The target was the SMC-Scp complex subunit ScpB from a Saprospiraceae bacterium.

Target sequence: MSTLEQHIEVIIFTADSPVTSDFISEMLSQIHGSTITPQQVEDHINNIRKRYDDSNAIFDIFPIAGGFQLLTKKVYDPVITHVQSNLNKKRLSPAALETLSIVVYRQPVTKAVIESIRGVNSDYALQKLLEKGLVKIIGRSDDAGRPLLYAAGNGFLEHFGLNDLNDLPKLKEFKAPEESIGTPILEEE

Starting minibinder: MTREEMRQALMLRLLIRAGRIAEAYPDDPEKRRQAQRMLDIVRELLENPEDIDDRALRRLYRRYMQ

The predicted pose of the binder on its target:
Amino acid sequence: MSTLEQHIEVIIFTADSPVTSDFISEMLSQIHGSTITPQQVEDHINNIRKRYDDSNAIFDIFPIAGGFQLLTKKVYDPVITHVQSNLNKKRLSPAALETLSIVVYRQPVTKAVIESIRGVNSDYALQKLLEKGLVKIIGRSDDAGRPLLYAAGNGFLEHFGLNDLNDLPKLKEFKAPEESIGTPILEEE
Amino acid sequence: MTREEMRQALMLRLLIRAGRIAEAYPDDPEKRRQAQRMLDIVRELLENPEDIDDRALRRLYRRYMQ
Repeated sequence: MSTLEQHIEVIIFTADSPVTSDFISEMLSQIHGSTITPQQVEDHINNIRKRYDDSNAIFDIFPIAGGFQLLTKKVYDPVITHVQSNLNKKRLSPAALETLSIVVYRQPVTKAVIESIRGVNSDYALQKLLEKGLVKIIGRSDDAGRPLLYAAGNGFLEHFGLNDLNDLPKLKEFKAPEESIGTPILEEE
Repeated sequence: MTREEMRQALMLRLLIRAGRIAEAYPDDPEKRRQAQRMLDIVRELLENPEDIDDRALRRLYRRYMQ
């Protein structure tokens, strides 16, 4: 493997998107101070790909969009998908989304009220919502035990396109769309 | 109305509607399933905003906002 071939490999390895043989040849001609042709680049790419095949590498250089990109081989997609799905366990659960809907509708609200509406424990759901900034603690109730009060958090405002909680005061006054808009249709589902 | 505005308005409407249903009908399994379907849409719009195409978004908006 030549130094030129290693430089071609490094350029492809570090790129965020496919790179053309024209781009690689231009960059390397500048670095080496001599003409490197796109055909020489492609010939070296073929040698790199053969080395990957001979060593059973988990990746290869693929022709994509008129250029070249280093990607994992498709045979490993099941392993990658499995790992990714476990990392994506950070998605909001149905329990967390139901809890969020109740907090946004009833805020300020205690955990006891949330649990009375849901019929189940909400500790984990509230923890996840607090971690994501979708819910926040705004104080304590004056009721016995001084339980925490929950409300929509700053992350909620950002994701839902609201500037502050004042954009929400009309939730209790919120009606179905005006009579001229398909309110009965919304209820059918 | 921009795509982003439509997505945010739809999410807010569905979230509030689901919360209202949950409070009004805590013991009605059909109403709870209806609310959960709304929340499934909220989750996709919230967590995968670039994955829904414009036709699907407009169809959902028409269904739930109009």

All structures and binding changes described here came from a model's prediction of each variant's interface, not from measurement.

With the starting design as the template, the mutant R13V/A22Y/E23Y/N48P left predicted affinity about the same. On the binder's first helix, Tyr22 reached the target's Glu98 as well as Ile102, while Tyr23 kept the glutamate's neighbours but lost its salt bridge to target Arg106. Added packing may have offset the lost charge pair. The edits were dropped.

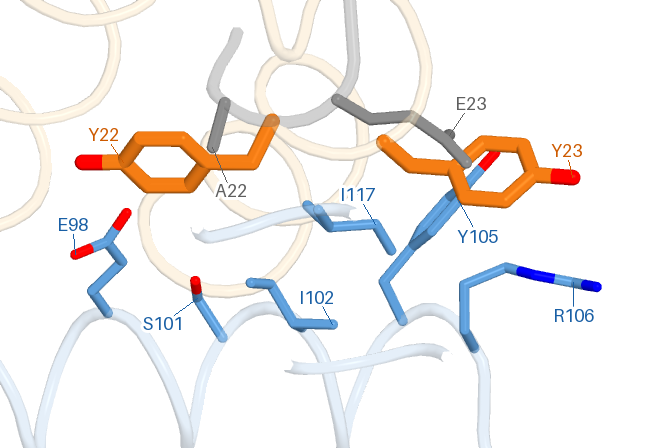
E23Y and A22Y near target Glu98, Ile102 and Arg106, with old side chains gray, new ones orange and target residues blue. Only one of the repeated predictions is pictured each time, with dashes for its possible hydrogen bonds; the description keeps to bonds found in a majority of the models.

A18Y/R63G made a poorer predicted binder. Binder Ala18 had only grazed target Ser101, whereas tyrosine pressed against it and hydrogen-bonded to target Glu98. The binder shifted, its Leu15 leaving target Val104, and Gly63 lacked the arginine's contact with target Glu189. The ring may have been too bulky, though neither edit was tested alone.

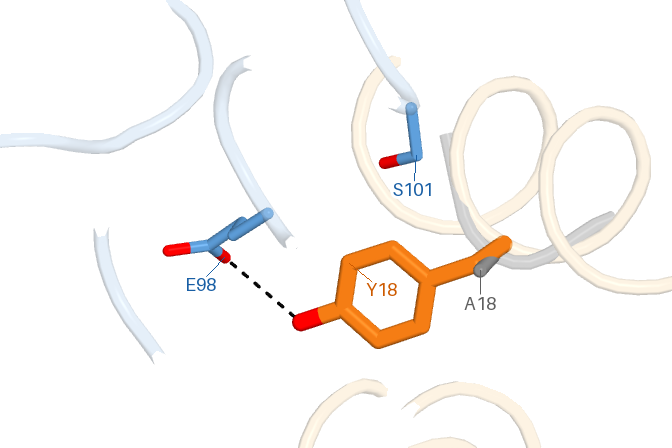
A18Y beside target Glu98 and Ser101.

The modelled interaction also got weaker with R13P/R20Y/N48D/R63A. Binder Tyr20 lay against target Tyr105 and Leu171 but lost the arginine's hydrogen bond to the backbone of target Phe174. Binder Pro13 still touched that phenylalanine, although proline, lacking a backbone NH, could have strained the first helix.

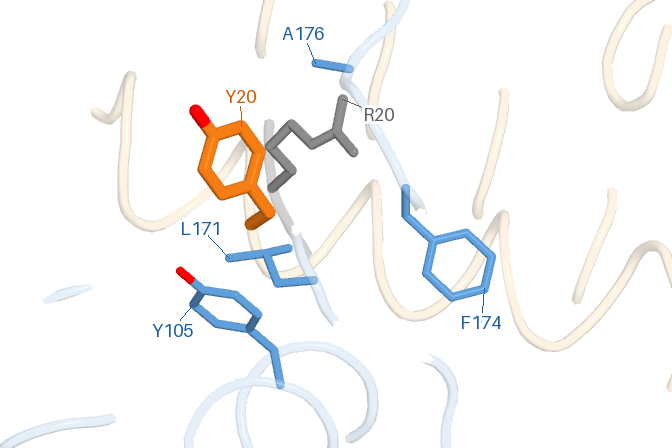
R20Y with target Tyr105, Leu171 and Phe174.

With L12A/Q34K, predicted affinity decreased. Binder Leu12 had rested on the target's hydrophobic Phe160 and Leu162, and alanine scarcely reached this surface. On the binder's second helix, Lys34 kept little of the glutamine's contact with target Glu189. Lost nonpolar packing, with little to replace it, was a plausible cause.

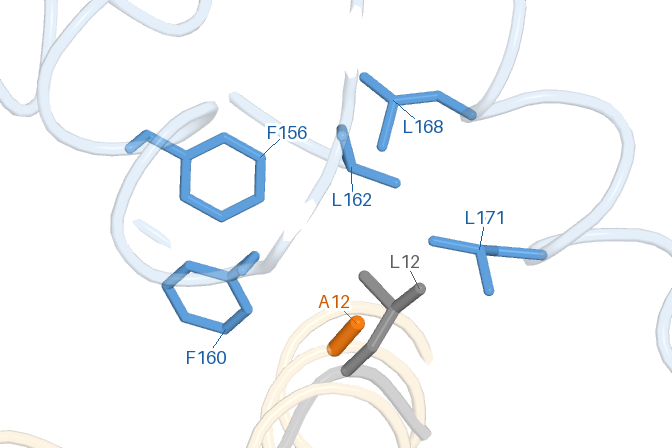
L12A among target Phe156, Phe160, Leu162 and Leu171.

R13Y/E23Y was neither a better nor a poorer predicted binder, so the template stayed. Binder Tyr13 touched target Leu171 in addition to Phe174, and binder Tyr23 again gave up the salt bridge to target Arg106. That charge pair appeared dispensable, at least when other packing was added.

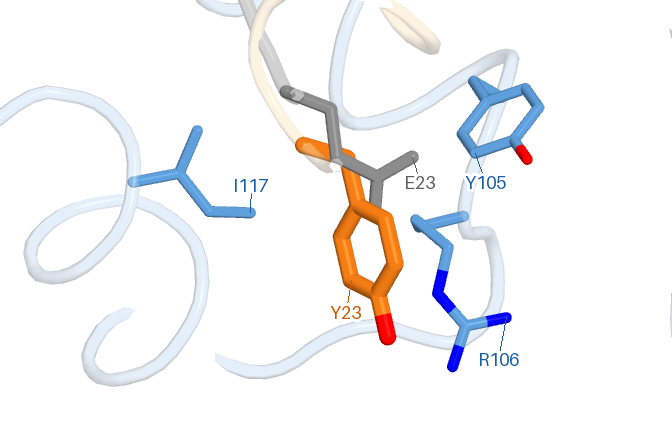
E23Y beside target Tyr105, Arg106 and Ile117.

The modelled interface deteriorated sharply with R17A/N48Q/R63L/Y64G. In a shifted pose, binder Ala17 met target Phe174, while Leu63 traded the arginine's contact with target Glu189 for glancing ones. The contacts did not explain so large a loss. Binder Tyr64 had no stable partner on the target, but flexible glycine in its place may have loosened the third helix.

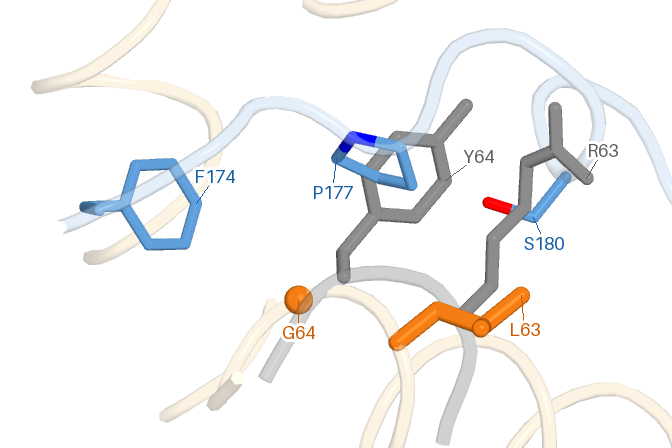
R63L and Y64G near target Phe174, Pro177 and Ser180, with the old binder laid onto the new pose.

I16V/A22V/L39V/Y64D was a far poorer predicted binder and could not be placed reliably on the target. In the template, binder Ile16 had touched target Leu171, binder Ala22 target Ile102, and binder Leu39 target Leu97 and Glu98. Shortening two of these side chains and introducing three valines, which suit helices poorly, might have harmed both packing and fold.

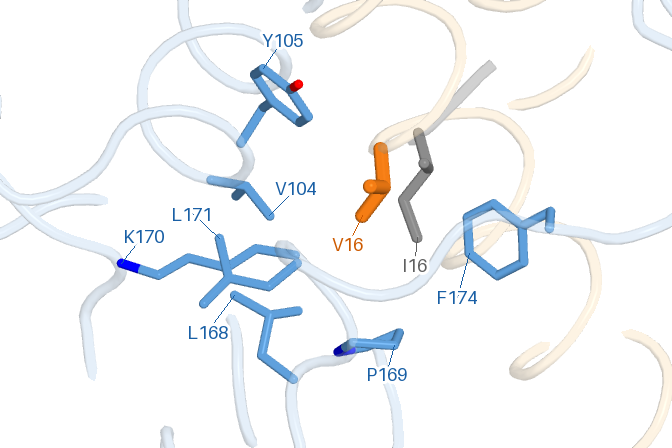
I16V with target Val104, Pro169 and Leu171.

Predicted affinity increased with E23S/E47Y, which became the template. Binder Ser23 stayed against target Tyr105 and Arg106. On the second helix, Tyr47 lay against target Arg91, as aromatic rings often do with arginine, and preserved the hydrogen bond to the backbone of target Leu92. Both glutamates' salt bridges vanished, but the binder shifted so that its Pro26 met target Ile117 and its Arg32 bonded to that residue's backbone. Similar contacts had appeared earlier without benefit, so they were at most a partial explanation.

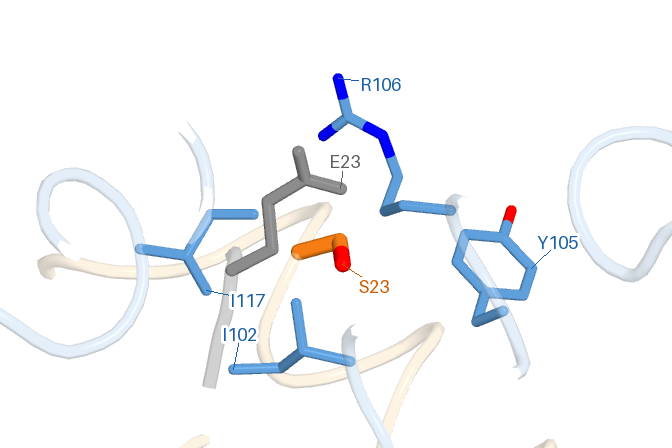
E23S near target Ile102, Tyr105, Arg106 and Ile117.

On the new template, R20Q/S23E/M38L/Y47E left the modelled interaction about as strong and was not kept. Binder Glu23 regained its salt bridge to target Arg106, Gln20 stayed on target Tyr105, and Leu38 reached target Ile181. Since restoring both glutamates cost nothing evident, the accompanying edits may have compensated.

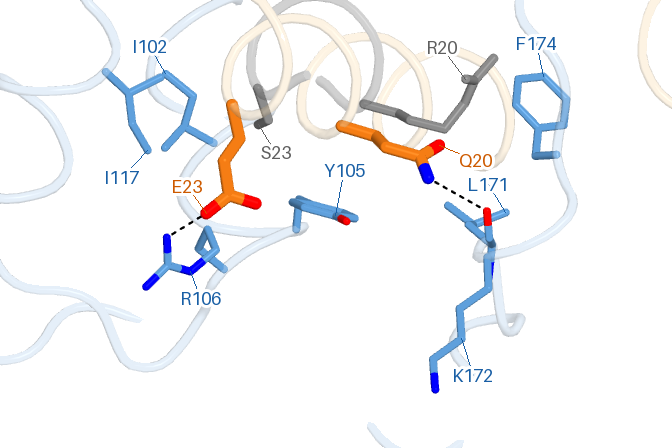
R20Q and S23E with target Tyr105, Arg106 and Ile117.

Predicted affinity was essentially unchanged by R17E/K31N/D51N/R59I, and the template stood. Reversing the charge of binder Arg17 broke its salt bridge to target Glu179, suggesting that this pair contributed little. The other three positions made no lasting contact with the target before or after.

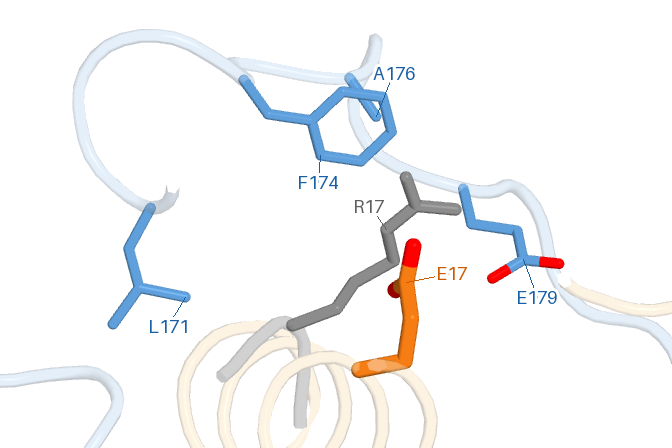
R17E near target Phe174, Ala176 and Glu179.

The modelled interaction got much weaker with L12N/S23Q/R63Q/Y64R. Binder Leu12 had nestled among target Phe156, Leu162 and Leu168. Asparagine bonded to the backbone of target Phe160, and binder Gln23 to target Arg106, yet these hydrogen bonds did not rescue the mutant. Burying an amide among nonpolar groups may have been costly, as may the third-helix edits, which removed only faint contacts.

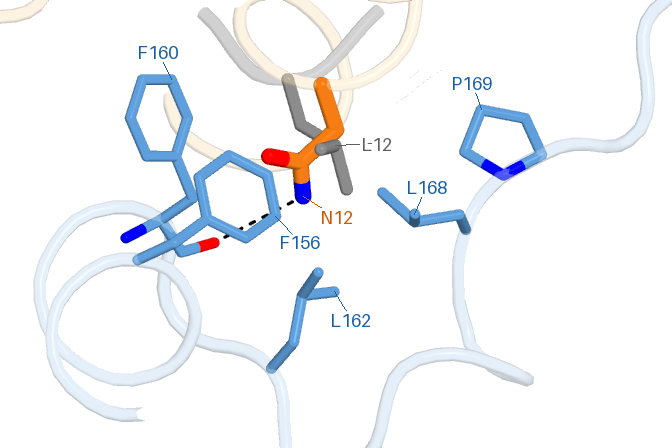
L12N among target Phe156, Phe160, Leu162 and Leu168.

For A18L/L39Q, predicted affinity was far lower. Binder Leu18, like the alanine, merely brushed target Ser101. Binder Gln39 touched target Pro94 and Leu97 rather than Leu97 and Glu98, while binder Arg32 lost its links to target Glu98 and Ile117. A polar group against the target's leucine may have unseated the second helix, although added bulk at position 18 could not be excluded.

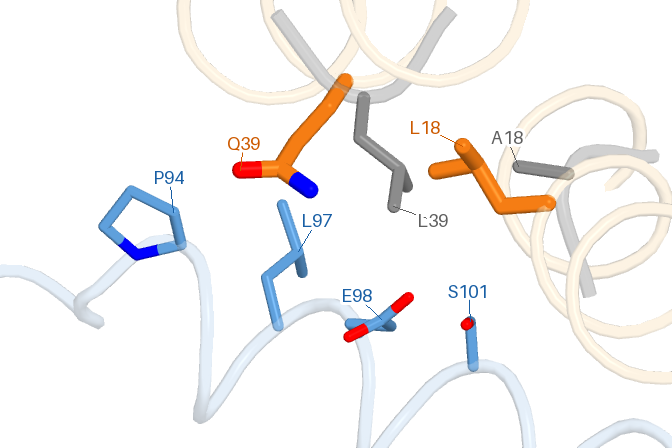
L39Q and A18L with target Pro94, Leu97, Glu98 and Ser101.

The modelled interface improved with L12T/I16L/R20Q/A22L, and this mutant became the template. Binder Leu16 kept the isoleucine's contacts with target Val104, Pro169 and Leu171 and added Tyr105 and Leu168. Binder Leu22 settled on target Glu98 and Ile102, where alanine had made little contact, and binder Gln20 hydrogen-bonded to the backbone of target Lys172. Binder Thr12 exchanged the leucine's hydrophobic cluster for target Pro169 alone. Broader packing along the first helix probably outweighed that retreat, but no single edit could be credited.

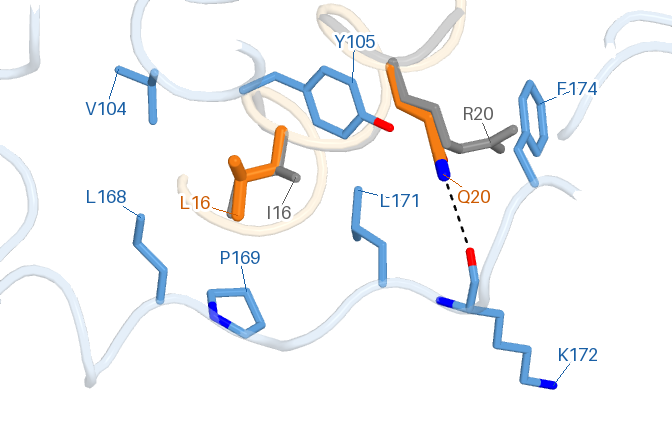
I16L and R20Q near target Val104, Tyr105, Leu171 and Lys172, with the old binder laid onto the new pose.

R13Q/L15V/Y25F/R43S was a comparable predicted binder and was not adopted. Binder Val15 held target Ser101, Val104 and Phe160 but fell short of Leu97, Leu100 and Phe156. Binder Gln13 loosened its contact with target Leu171, Phe25 remained on target Phe174, and Ser43 bonded to target Arg91 instead of the Leu92 backbone. New packing by binder Gln8 on target Phe160 and Gly161 may have balanced the losses.

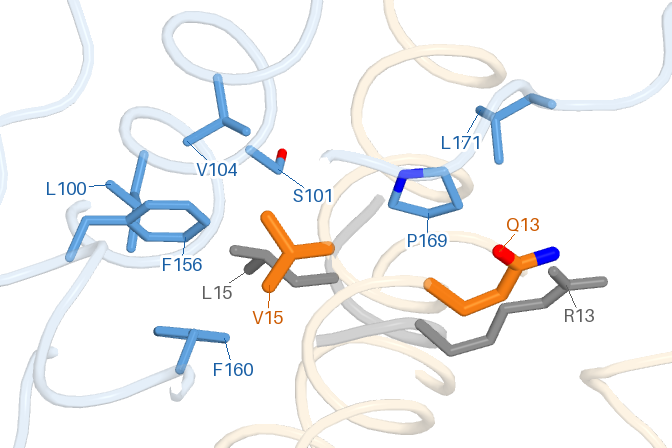
L15V and R13Q with target Leu100, Val104, Phe160 and Leu171.

Predicted affinity decreased steeply with G19H/I21L/L22G/R32D, for which no dependable pose emerged. Binder Gly19 had sat close to target Ser101, Ile102 and Tyr105, perhaps leaving no room for histidine. Glycine at binder position 22 removed the side chain covering target Ile102, and aspartate at 32 put a negative charge where arginine had paired with target Glu98. Any of these could have been responsible.

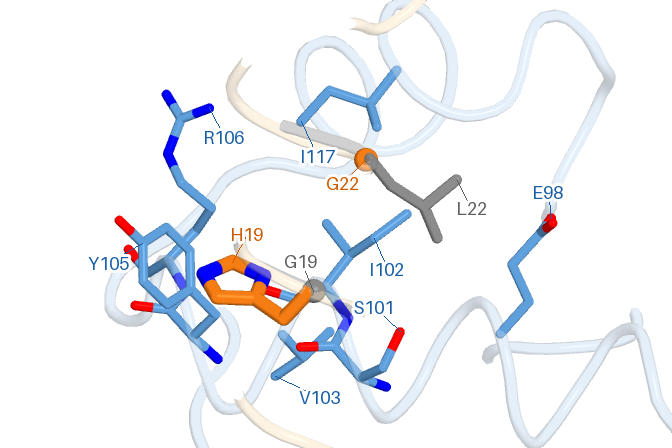
G19H and L22G near target Ser101, Ile102 and Tyr105, with the mutant laid onto the earlier design's pose.

The best design therefore combined E23S/E47Y with L12T/I16L/R20Q/A22L and was a far better predicted binder than the start.

Final sequence: MTREEMRQALMTRLLLRAGQILSAYPDDPEKRRQAQRMLDIVRELLYNPEDIDDRALRRLYRRYMQ

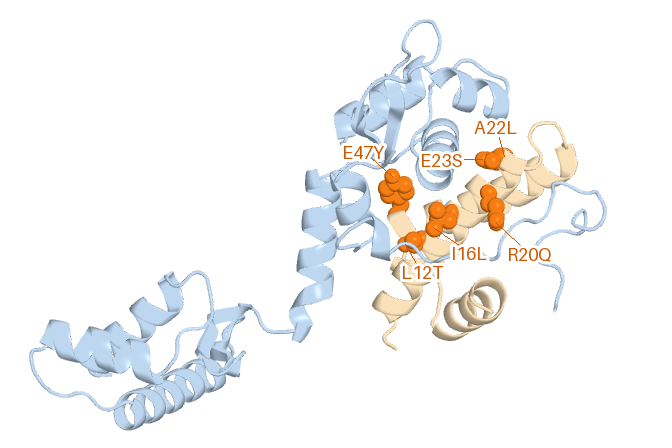
The whole final complex, with the target pale blue, the binder pale orange and side chains that differ from the start as orange spheres.

Overall, the predictions favored a binder whose first two helices covered the target's nonpolar surface with aliphatic side chains. Binder Leu15 and Leu16 spanned the patch around target Val104, Phe160 and Leu171, Leu22 covered target Ile102, and Leu39 and Val42 covered target Leu97. Around this core, binder Gln20, Arg32, Arg43 and Tyr47 hydrogen-bonded to the target's backbone, with Arg32 also pairing with target Glu98. Salt bridges from binder positions 17, 23 and 47 appeared optional, and valine at 15 and serine at 43 were tolerated together. Binder position 12 accepted leucine, or threonine alongside fuller packing nearby, whereas mutants carrying alanine or asparagine there fared worse.

Because edits always came in groups, the features to avoid remained inferences. On the binder, the predictions disfavored bulk at 18 or 19, glycine at 22, an acid at 32, a shorter or polar side chain at 39, and proline within the first helix. They also disfavored every mutant that replaced binder Arg63 or Tyr64, even though the third helix made little contact with the target.